Interviewer: The site's most distinctive residue is a tryptophan, Trp136 on a helix. What surrounds it?

Designer: The target is the flavoprotein alpha-component of sulfite reductase [NADPH] from Pseudoalteromonas, possibly one domain of it. Trp136 shares its helical surface with Leu134, Ala135 and Pro138. His29 sits on another helix, and acidic Glu127 and Asp131 lie nearby. The binder is a nanobody, numbered straight along its chain. Every structure and outcome we discuss is a model's prediction; none has been measured at the bench.

Interviewer: Here are the starting sequences.
Target: MKNLSIIVGSQMGSAEYVAEQIQEALVEHDIHATVHEHPVLSEIKDNAWLICTSTHGAGELPDNIQSFASDLAEVAQLTHLTYAVIGLGDSSYDQFNQAAKELDQHLASKGAVKLVDRLEVDAQSEELPEDIALAWLPQLLAKL
Starting binder: EVQLVESGGGLVQAGGSLRLSCVASGITYGIYNVAWYRQPPGNERDWVATIYGDVKIYADSVKGRFTVSRDNAKNTLYLQMNSLEPEDTATYYCWDVDFRIWGQGTLVTVSS

Modelled complex:
């Protein structure tokens, strides 16, 4: 059984719901996912991460993940880590998916290995965010 | 033995169109949720498009040019490829999401 930490950045609960739907779907594929709604870097034990975050305000991280991001900035290297990122945003704003983009860039700059390209979920889409994420999940599964 | 079979590949001029098909061979096997991948010569297999339930998603490089669809009556998944470019040259594979089975691939060559 493979283990995955889903790290959630959410202000209004949308990223939490997406993360829960993905966690549930991963059971069918023999992957145990732990959802971190209040992530503390030192407590995350898995070497495979899925970041699932919305963007708050004018491109800021949601409140619940700001401490995690600050701790992450202090880490020298993450060459042991594999990861993927789901960003929730709205393309009508200039700072579309900015929180997810910044976390993706930080992880890559510290040597973490990106498994698949970042998913950018757009509120302008006719499809529900969780349905888009579930349709994307096969791309991650092909790399695991 | 059950396997996925792609067809419809071939040689086409830039700007042309092709339609790829994906069917299951074997006993009573329905295919509903499929991801299309492509492998350019000498490169890794890249994701192209997915149909999952009624949801369709596309790689940026093909959005607006490629369309996935399902014909339930024929138990067939399609990838319609329009406005083809030389960069689309690759072996195209379908992948059944639910059973995690790859097809054998069909070669698409786009000449300039």
């Amino acid at each position: 059984m493979k283990n995955l930490s889903i790290i959630v950045g959410s202000q209004m609960g949308s990223a939490e719901y997406v993360a829960e739907q993905i966690q549930e779907a991963l059971v069918e594929h023999d992957i145990h996912a732990t959802v971190h709604e209040h992530p503390v870097l030192s407590e995350i034990k898995d070497n495979a991460w899925l970041i699932c975050t919305s963007t708050h305000g004018a491109g800021e991280l949601p409140d619940n993940i700001q401490s995690f991001a600050s701790d992450l900035a202090e880490v020298a290297q993450l060459t042991h880590l594999t990861y993927a990122v789901i960003g929730l945003g709205d393309s009508s704003y200039d700072q579309f998916n900015q929180a997810a983009k910044e976390l993706d860039q930080h992880l890559a700059s510290k040597g973490a290995v990106k498994l698949v390209d970042r998913l950018e979920v757009d509120a302008q889409s006719e499809e529900l965010p969780e349905d888009i994420a579930l349709a994307w999940l096969p791309q991650l599964l092909a790399k695991l | 033995e059950v396997q996925l079979v792609e067809s419809g590949g071939g040689l086409v001029q830039a700007g042309g169109s092709l339609r790829l098909s994906c069917v299951a061979s074997g006993i009573t096997y329905g295919i509903y949720n499929v991801a299309w991948y492509r492998q350019p010569p000498g490169n890794e297999r890249d994701w192209v498009a997915t149909i999952y339930g009624d949801v369709k998603i596309y790689a940026d490089s093909v959005k607006g040019r490629f369309t996935v669809s399902r014909d339930n009556a024929k138990n067939t998944l399609y990838l319609q490829m329009n406005s083809l470019e030389p960069e689309d040259t690759a072996t195209y594979y379908c992948w059944d999401v639910d059973f995690r089975i790859w097809g054998q691939g069909t070669l698409v060559t786009v000449s300039s």

Interviewer: What does this first baseline hold on with?

Designer: In the model, CDR2 residues Tyr52, Val55 and Ile57 pack around Ala135, with Ile57 also on Trp136. In CDR3, Trp95 and Val97 pack on Pro138, while Arg100's side chain hydrogen-bonds to the backbone of Leu141. Framework Trp47 covers Gln139.

Interviewer: Take Tyr52→His with Arg100→Asn. Affinity-enhancing, affinity-reducing or affinity-neutral?

Designer: Affinity-reducing, by a large predicted margin; the baseline stays. Tyr52 was packing on the target's Leu134 and Ala135, and Arg100 was bonded to Leu141. The variant has no reliable modelled pose, so its contacts can't be read, nor the blame divided.

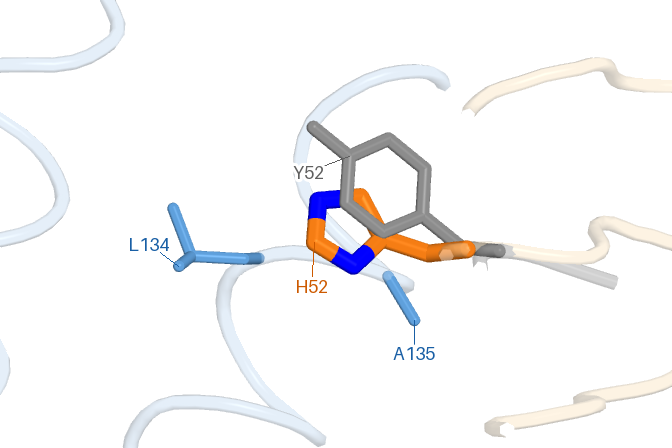
Binder mutation Tyr52→His near target residues Leu134 and Ala135, with the old side chain gray, the new one orange and the target blue. Dashes in these pictures mark polar contacts in a single prediction; the discussion ignores those that don't recur across predictions.

Interviewer: If we swap in Val97→Met and Arg100→Asn, does the binder hold onto the target any differently?

Designer: Yes, it is predicted to hold on far better, and this variant becomes the baseline. Met97 still packs on Pro138. Asn100 gives up the Leu141 bond and packs on His29 instead. The whole pose shifts, bringing the binder's Ala35 and Tyr37 onto Pro138, though Trp95 loses Ala142. The gain belongs to the pair; a longer, flexible Met97 may suit the new pose.

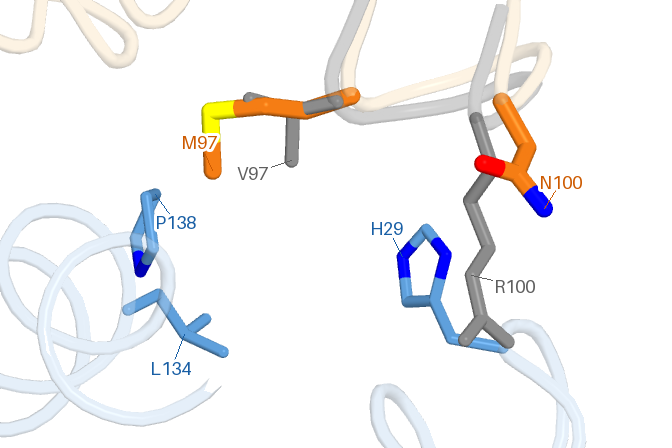
Binder mutations Arg100→Asn and Val97→Met near target residues His29, Leu134 and Pro138, with the old binder laid onto the new pose.

Interviewer: Next, Asp54→Ser in CDR2 and Trp95→Arg in CDR3. Favourable or unfavourable for binding?

Designer: Favourable, with a large predicted gain, so both mutations carry forward. Asp54 sat close to the target's Glu127, negative beside negative; Ser54 hydrogen-bonds to it. Trp95 packed on His29, Pro138 and Leu141, whereas Arg95 hydrogen-bonds to His29. Thr50 also gains packing on Pro138. Relief of the charge clash probably helps, but the two mutations aren't separated.

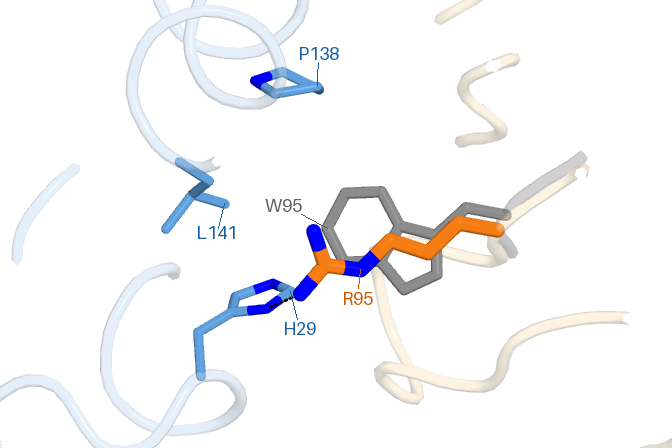
Binder mutation Trp95→Arg near target residues His29, Pro138 and Leu141.

Interviewer: Is Asp98→Ala with Phe99→Tyr expected to be affinity-enhancing or affinity-reducing?

Designer: Expected to be neither, so the baseline stays. Both CDR3 positions only graze the target's Glu28, before and after. With so little contact to lose, the side chains probably matter little here.

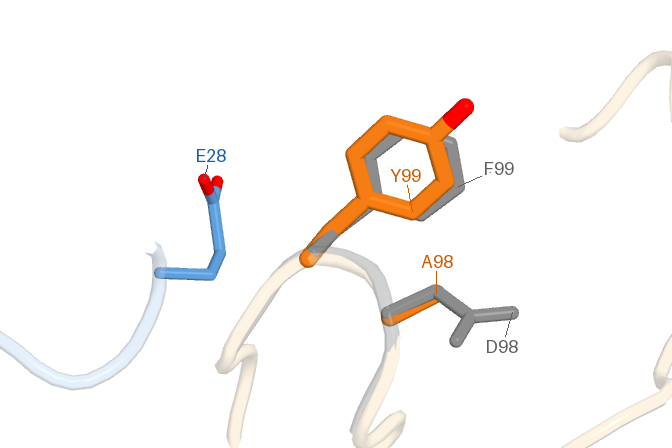
Binder mutations Asp98→Ala and Phe99→Tyr near target residue Glu28.

Interviewer: Would you expect Tyr52→His, Arg95→Glu and Asn100→Ile together to help this binder engage the target?

Designer: No, they should hinder engagement badly, and the baseline stays. His52 keeps Leu134 and Ala135 but loses Asp131. Glu95 has only marginal contact with His29, where Arg95 hydrogen-bonded. Asn100 had hydrogen bonds to His29 and the backbone of Glu28; Ile100 merely packs there, its side chain being unable to hydrogen-bond. Elsewhere, Tyr37 loses Pro138 and Ala142, and Asp46 loses its salt bridge with Lys143.

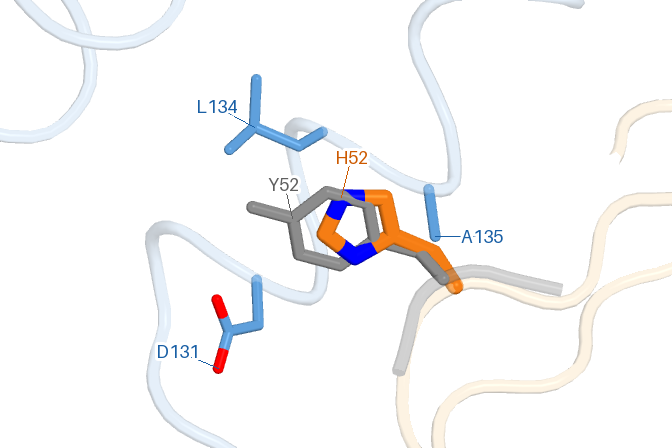
Binder mutation Tyr52→His near target residues Asp131, Leu134 and Ala135.

Interviewer: Suppose someone swapped in Tyr52→Leu and Met97→Trp. Would that be an upgrade for binding?

Designer: No, a steep predicted downgrade; the baseline stays. Tyr52 packs on Asp131, Leu134 and Ala135, while Met97 packs on Pro138 and bonds to His29 through its own backbone. The variant gives no dependable pose. Trp97's extra bulk may be hard to fit, but the pair leaves that open.

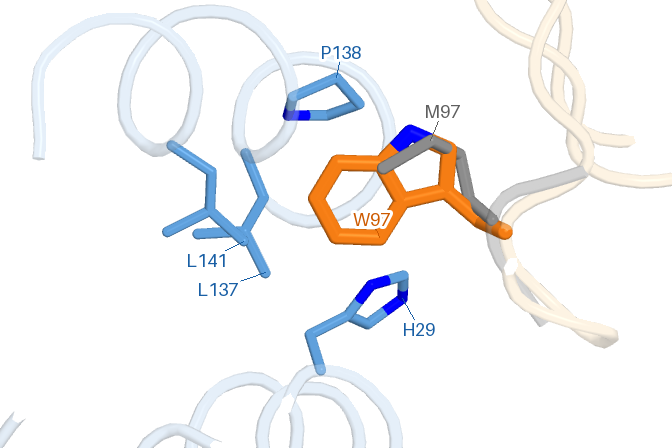
Binder mutation Met97→Trp near target residues His29, Leu137, Pro138 and Leu141.

Interviewer: Now three in CDR2: Tyr52→His, Gly53→Asn and Ile57→Leu. How would you categorise them?

Designer: Affinity-enhancing: a plain predicted improvement, and the new baseline. His52 keeps Tyr52's packing on Asp131, Leu134 and Ala135, and Leu57 keeps Ile57's on Ala135 and Trp136. The clearest new contact is Asn53's hydrogen bond to Asp131, where Gly53 had no steady contact. Val55 also picks up Ile132. That polar side chain probably contributes, though the three arrived together.

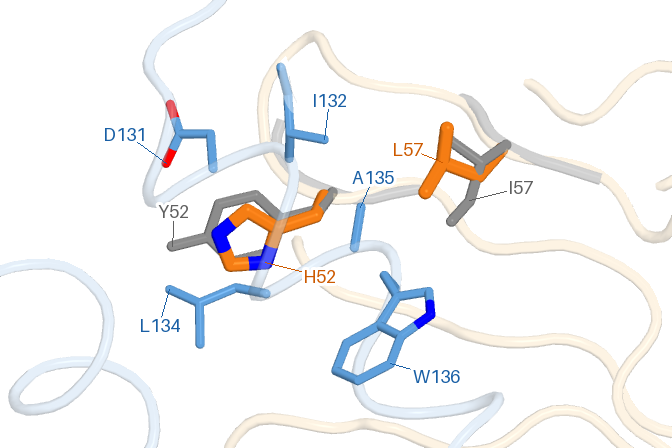
Binder mutations Tyr52→His and Ile57→Leu near target residues Asp131, Ile132, Leu134, Ala135 and Trp136.

Interviewer: If we swap in Tyr32→Asn from CDR1 and Asp98→Thr, does the binder hold on any differently?

Designer: Not really; the prediction is about the same, and the baseline stays. Residue 32 has no steady target contact either way, and residue 98 still just brushes Glu28. Neither change disturbs a real contact.

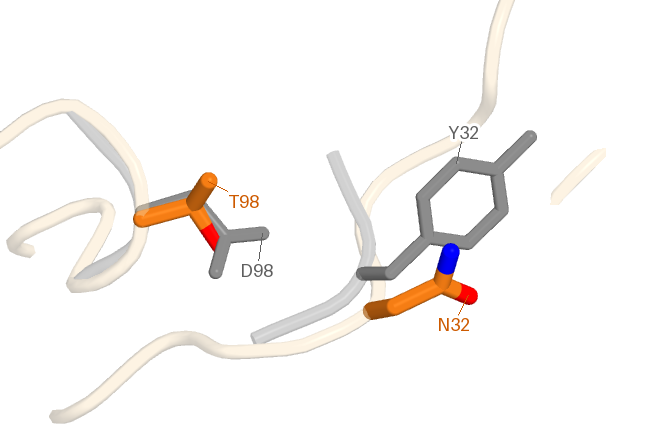
Binder mutations Asp98→Thr and Tyr32→Asn, with no target residue close enough to be drawn.

Interviewer: Is Asn53→Tyr with Arg95→Thr favourable or unfavourable?

Designer: Unfavourable, by a wide predicted margin, so the baseline stays. At stake are two hydrogen bonds, Asn53 to Asp131 and Arg95 to His29. The model finds no trustworthy pose for the variant. Thr95 is shorter and uncharged, so it may not replace Arg95's contact, but Tyr53 could equally be responsible.

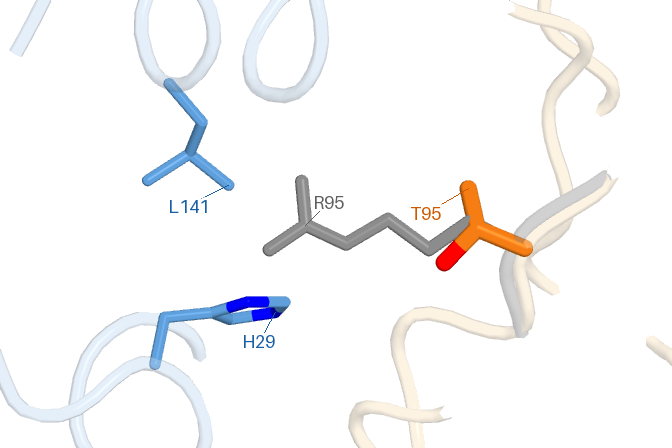
Binder mutation Arg95→Thr near target residues His29 and Leu141, with the variant laid onto the earlier design's pose.

Interviewer: Is Ser54→Asn with Arg95→Pro expected to be enhancing or reducing?

Designer: Expected to be strongly reducing; the baseline stays. Ser54's hydrogen bond to Glu127 dwindles to a marginal touch with Asn54, and Pro95 has no steady contact where Arg95 bonded to His29. Proline's side chain cannot hydrogen-bond, which probably explains that second loss.

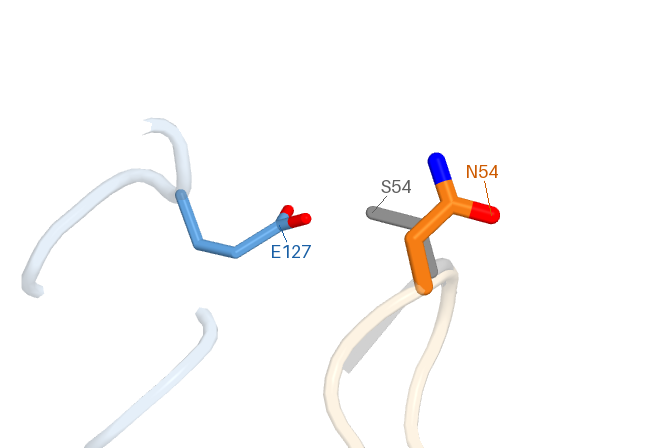
Binder mutation Ser54→Asn near target residue Glu127.

Interviewer: Would you expect Val55→Leu and Asp98→Asn to help the binder engage the target?

Designer: No, they should hinder it severely, and the baseline stays. Yet Leu55 packs on the same residues as Val55: Glu127, Asp131, Ile132 and Ala135. Residue 98 still only skims Glu28. The visible loss is Asn53's bond to Asp131. Leu55's extra size may disturb its neighbour, but the contacts don't fully explain so large a drop.

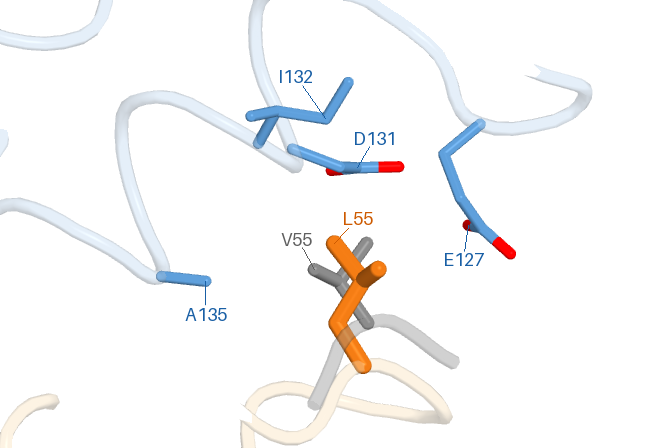
Binder mutation Val55→Leu near target residues Glu127, Asp131, Ile132 and Ala135.

Interviewer: Suppose someone swapped in Ser54→Gly, Val55→Ser and Phe99→Tyr. An upgrade?

Designer: No, a large predicted downgrade, leaving the baseline in place. Gly54 lacks a side chain to bond with Glu127. Ser55 makes a hydrogen bond to Glu127 but gives up Val55's packing on four target residues. Tyr99 loses only a glancing contact with Glu28. A small polar side chain probably can't replace valine's greasy surface, though the mutations aren't separated.

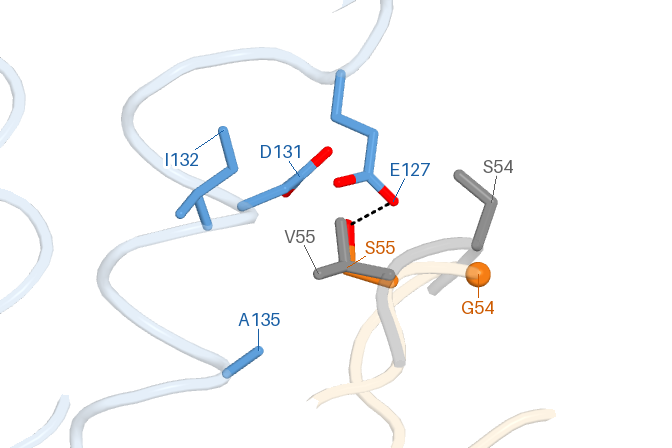
Binder mutations Val55→Ser and Ser54→Gly near target residues Glu127, Asp131, Ile132 and Ala135.

Interviewer: Categorise His52→Pro, Val55→Asp and Asn100→Asp.

Designer: Affinity-reducing, and heavily so by prediction; the baseline stays. The three old residues pack along the helix, line Glu127 and Asp131, and bond to Glu28 and His29 respectively. No credible pose replaces them. Asp55 would bring negative charge towards Glu127 and Asp131, a likely source of repulsion, but not provably the only one.

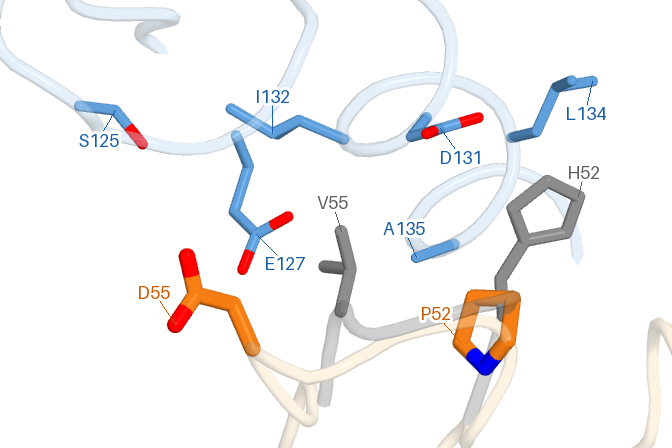
Binder mutations Val55→Asp and His52→Pro near target residues Ser125, Glu127, Asp131, Ile132, Leu134 and Ala135, with the variant laid onto the earlier design's pose.

Interviewer: If we swap in His52→Tyr and Val55→Phe, does the binder hold on differently?

Designer: Yes, it is predicted to lose much of its hold, so the baseline stays. Tyr52 keeps His52's packing and even adds a hydrogen bond to Asp131. Phe55 loses Asp131, however, and the pose shifts. Thr50 then loses Pro138, Asn53 loses Asp131 and Ser54 loses Glu127. Phe55's bulk is a plausible cause.

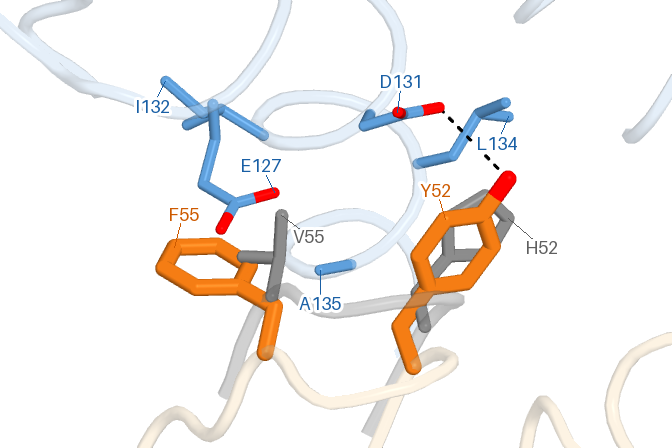
Binder mutations His52→Tyr and Val55→Phe near target residues Glu127, Asp131, Ile132, Leu134 and Ala135.

Interviewer: Is Val55→Glu with Phe99→Ala favourable or unfavourable?

Designer: Unfavourable, again by a large predicted margin; the baseline stays. Val55's packing has no confidently modelled replacement, and Phe99 only grazed Glu28 to begin with. Glu55 would put a negative charge near acidic Glu127 and Asp131, which probably repels.

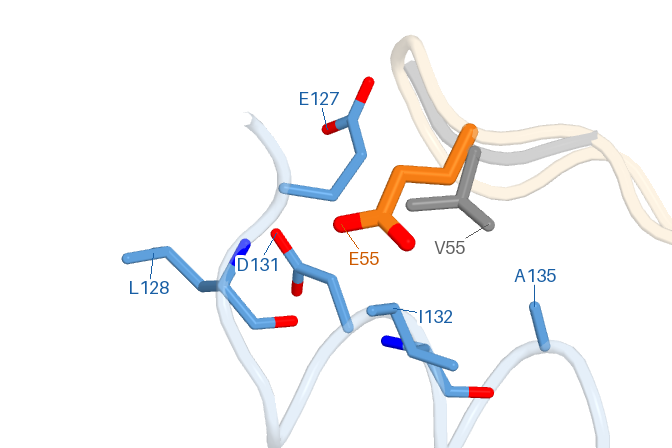
Binder mutation Val55→Glu near target residues Glu127, Leu128, Asp131, Ile132 and Ala135.

Interviewer: Is Arg95→Met with Asp98→Gln expected to be enhancing or reducing?

Designer: Expected to be neither; the baseline stays. Met95 swaps Arg95's hydrogen bond to His29 for packing on it, and Met97 gains Leu137 and Leu141. Gln98 still has only a slight touch on Glu28. The new packing may offset the lost bond.

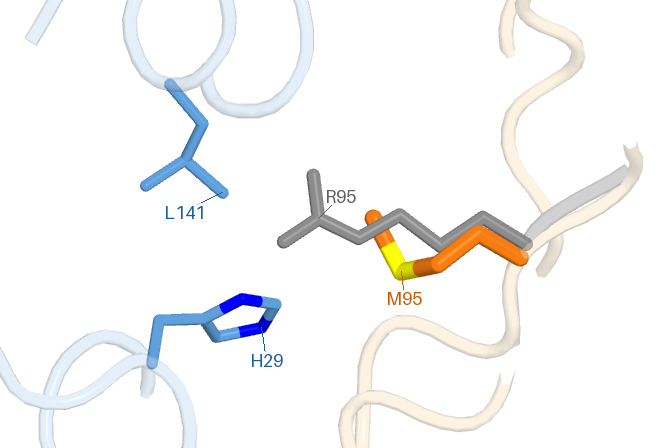
Binder mutation Arg95→Met near target residues His29 and Leu141.

Interviewer: Which design stands as the overall best?

Designer: The one carrying Val97→Met, Arg100→Asn, Asp54→Ser, Trp95→Arg, Tyr52→His, Gly53→Asn and Ile57→Leu. It is predicted to bind far better than the start.
Best binder: EVQLVESGGGLVQAGGSLRLSCVASGITYGIYNVAWYRQPPGNERDWVATIHNSVKLYADSVKGRFTVSRDNAKNTLYLQMNSLEPEDTATYYCRDMDFNIWGQGTLVTVSS

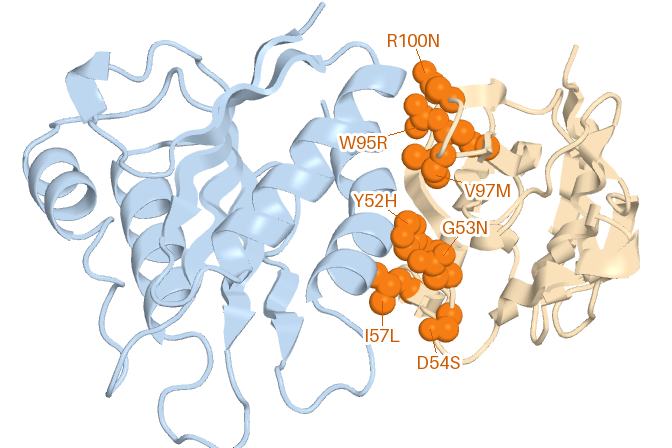
The whole complex, with the target pale blue, the binder pale orange and the side chains that differ from the start as orange spheres.

Interviewer: So what does this target want from a binder?

Designer: The predictions favor a compact, greasy Val55 between Glu127, Asp131, Ile132 and Ala135. Every variant replacing it, with Leu, Phe, Ser, Asp or Glu, falls far behind, though always alongside other mutations. Around it, small polar side chains suit the acidic patch: Ser54 for Glu127 and Asn53 for Asp131. Avoid adding negative charge there.

Position 52 wants a side chain that packs on Leu134 and Ala135. His and Tyr both manage it, while Leu and Pro appear only in failing combinations. Ile or Leu at 57 covers Ala135 and Trp136.

For His29, Asn100 offers hydrogen bonds, and residue 95 can bond as Arg or pack as Met; Glu, Thr and Pro there all sit in losing variants. Met97 suits Pro138, and Trp97 looks risky. Keep framework Tyr37 on Pro138 and Asp46 paired with Lys143; neither was varied. Positions 32, 98 and 99 barely meet the target, so changes there promise little.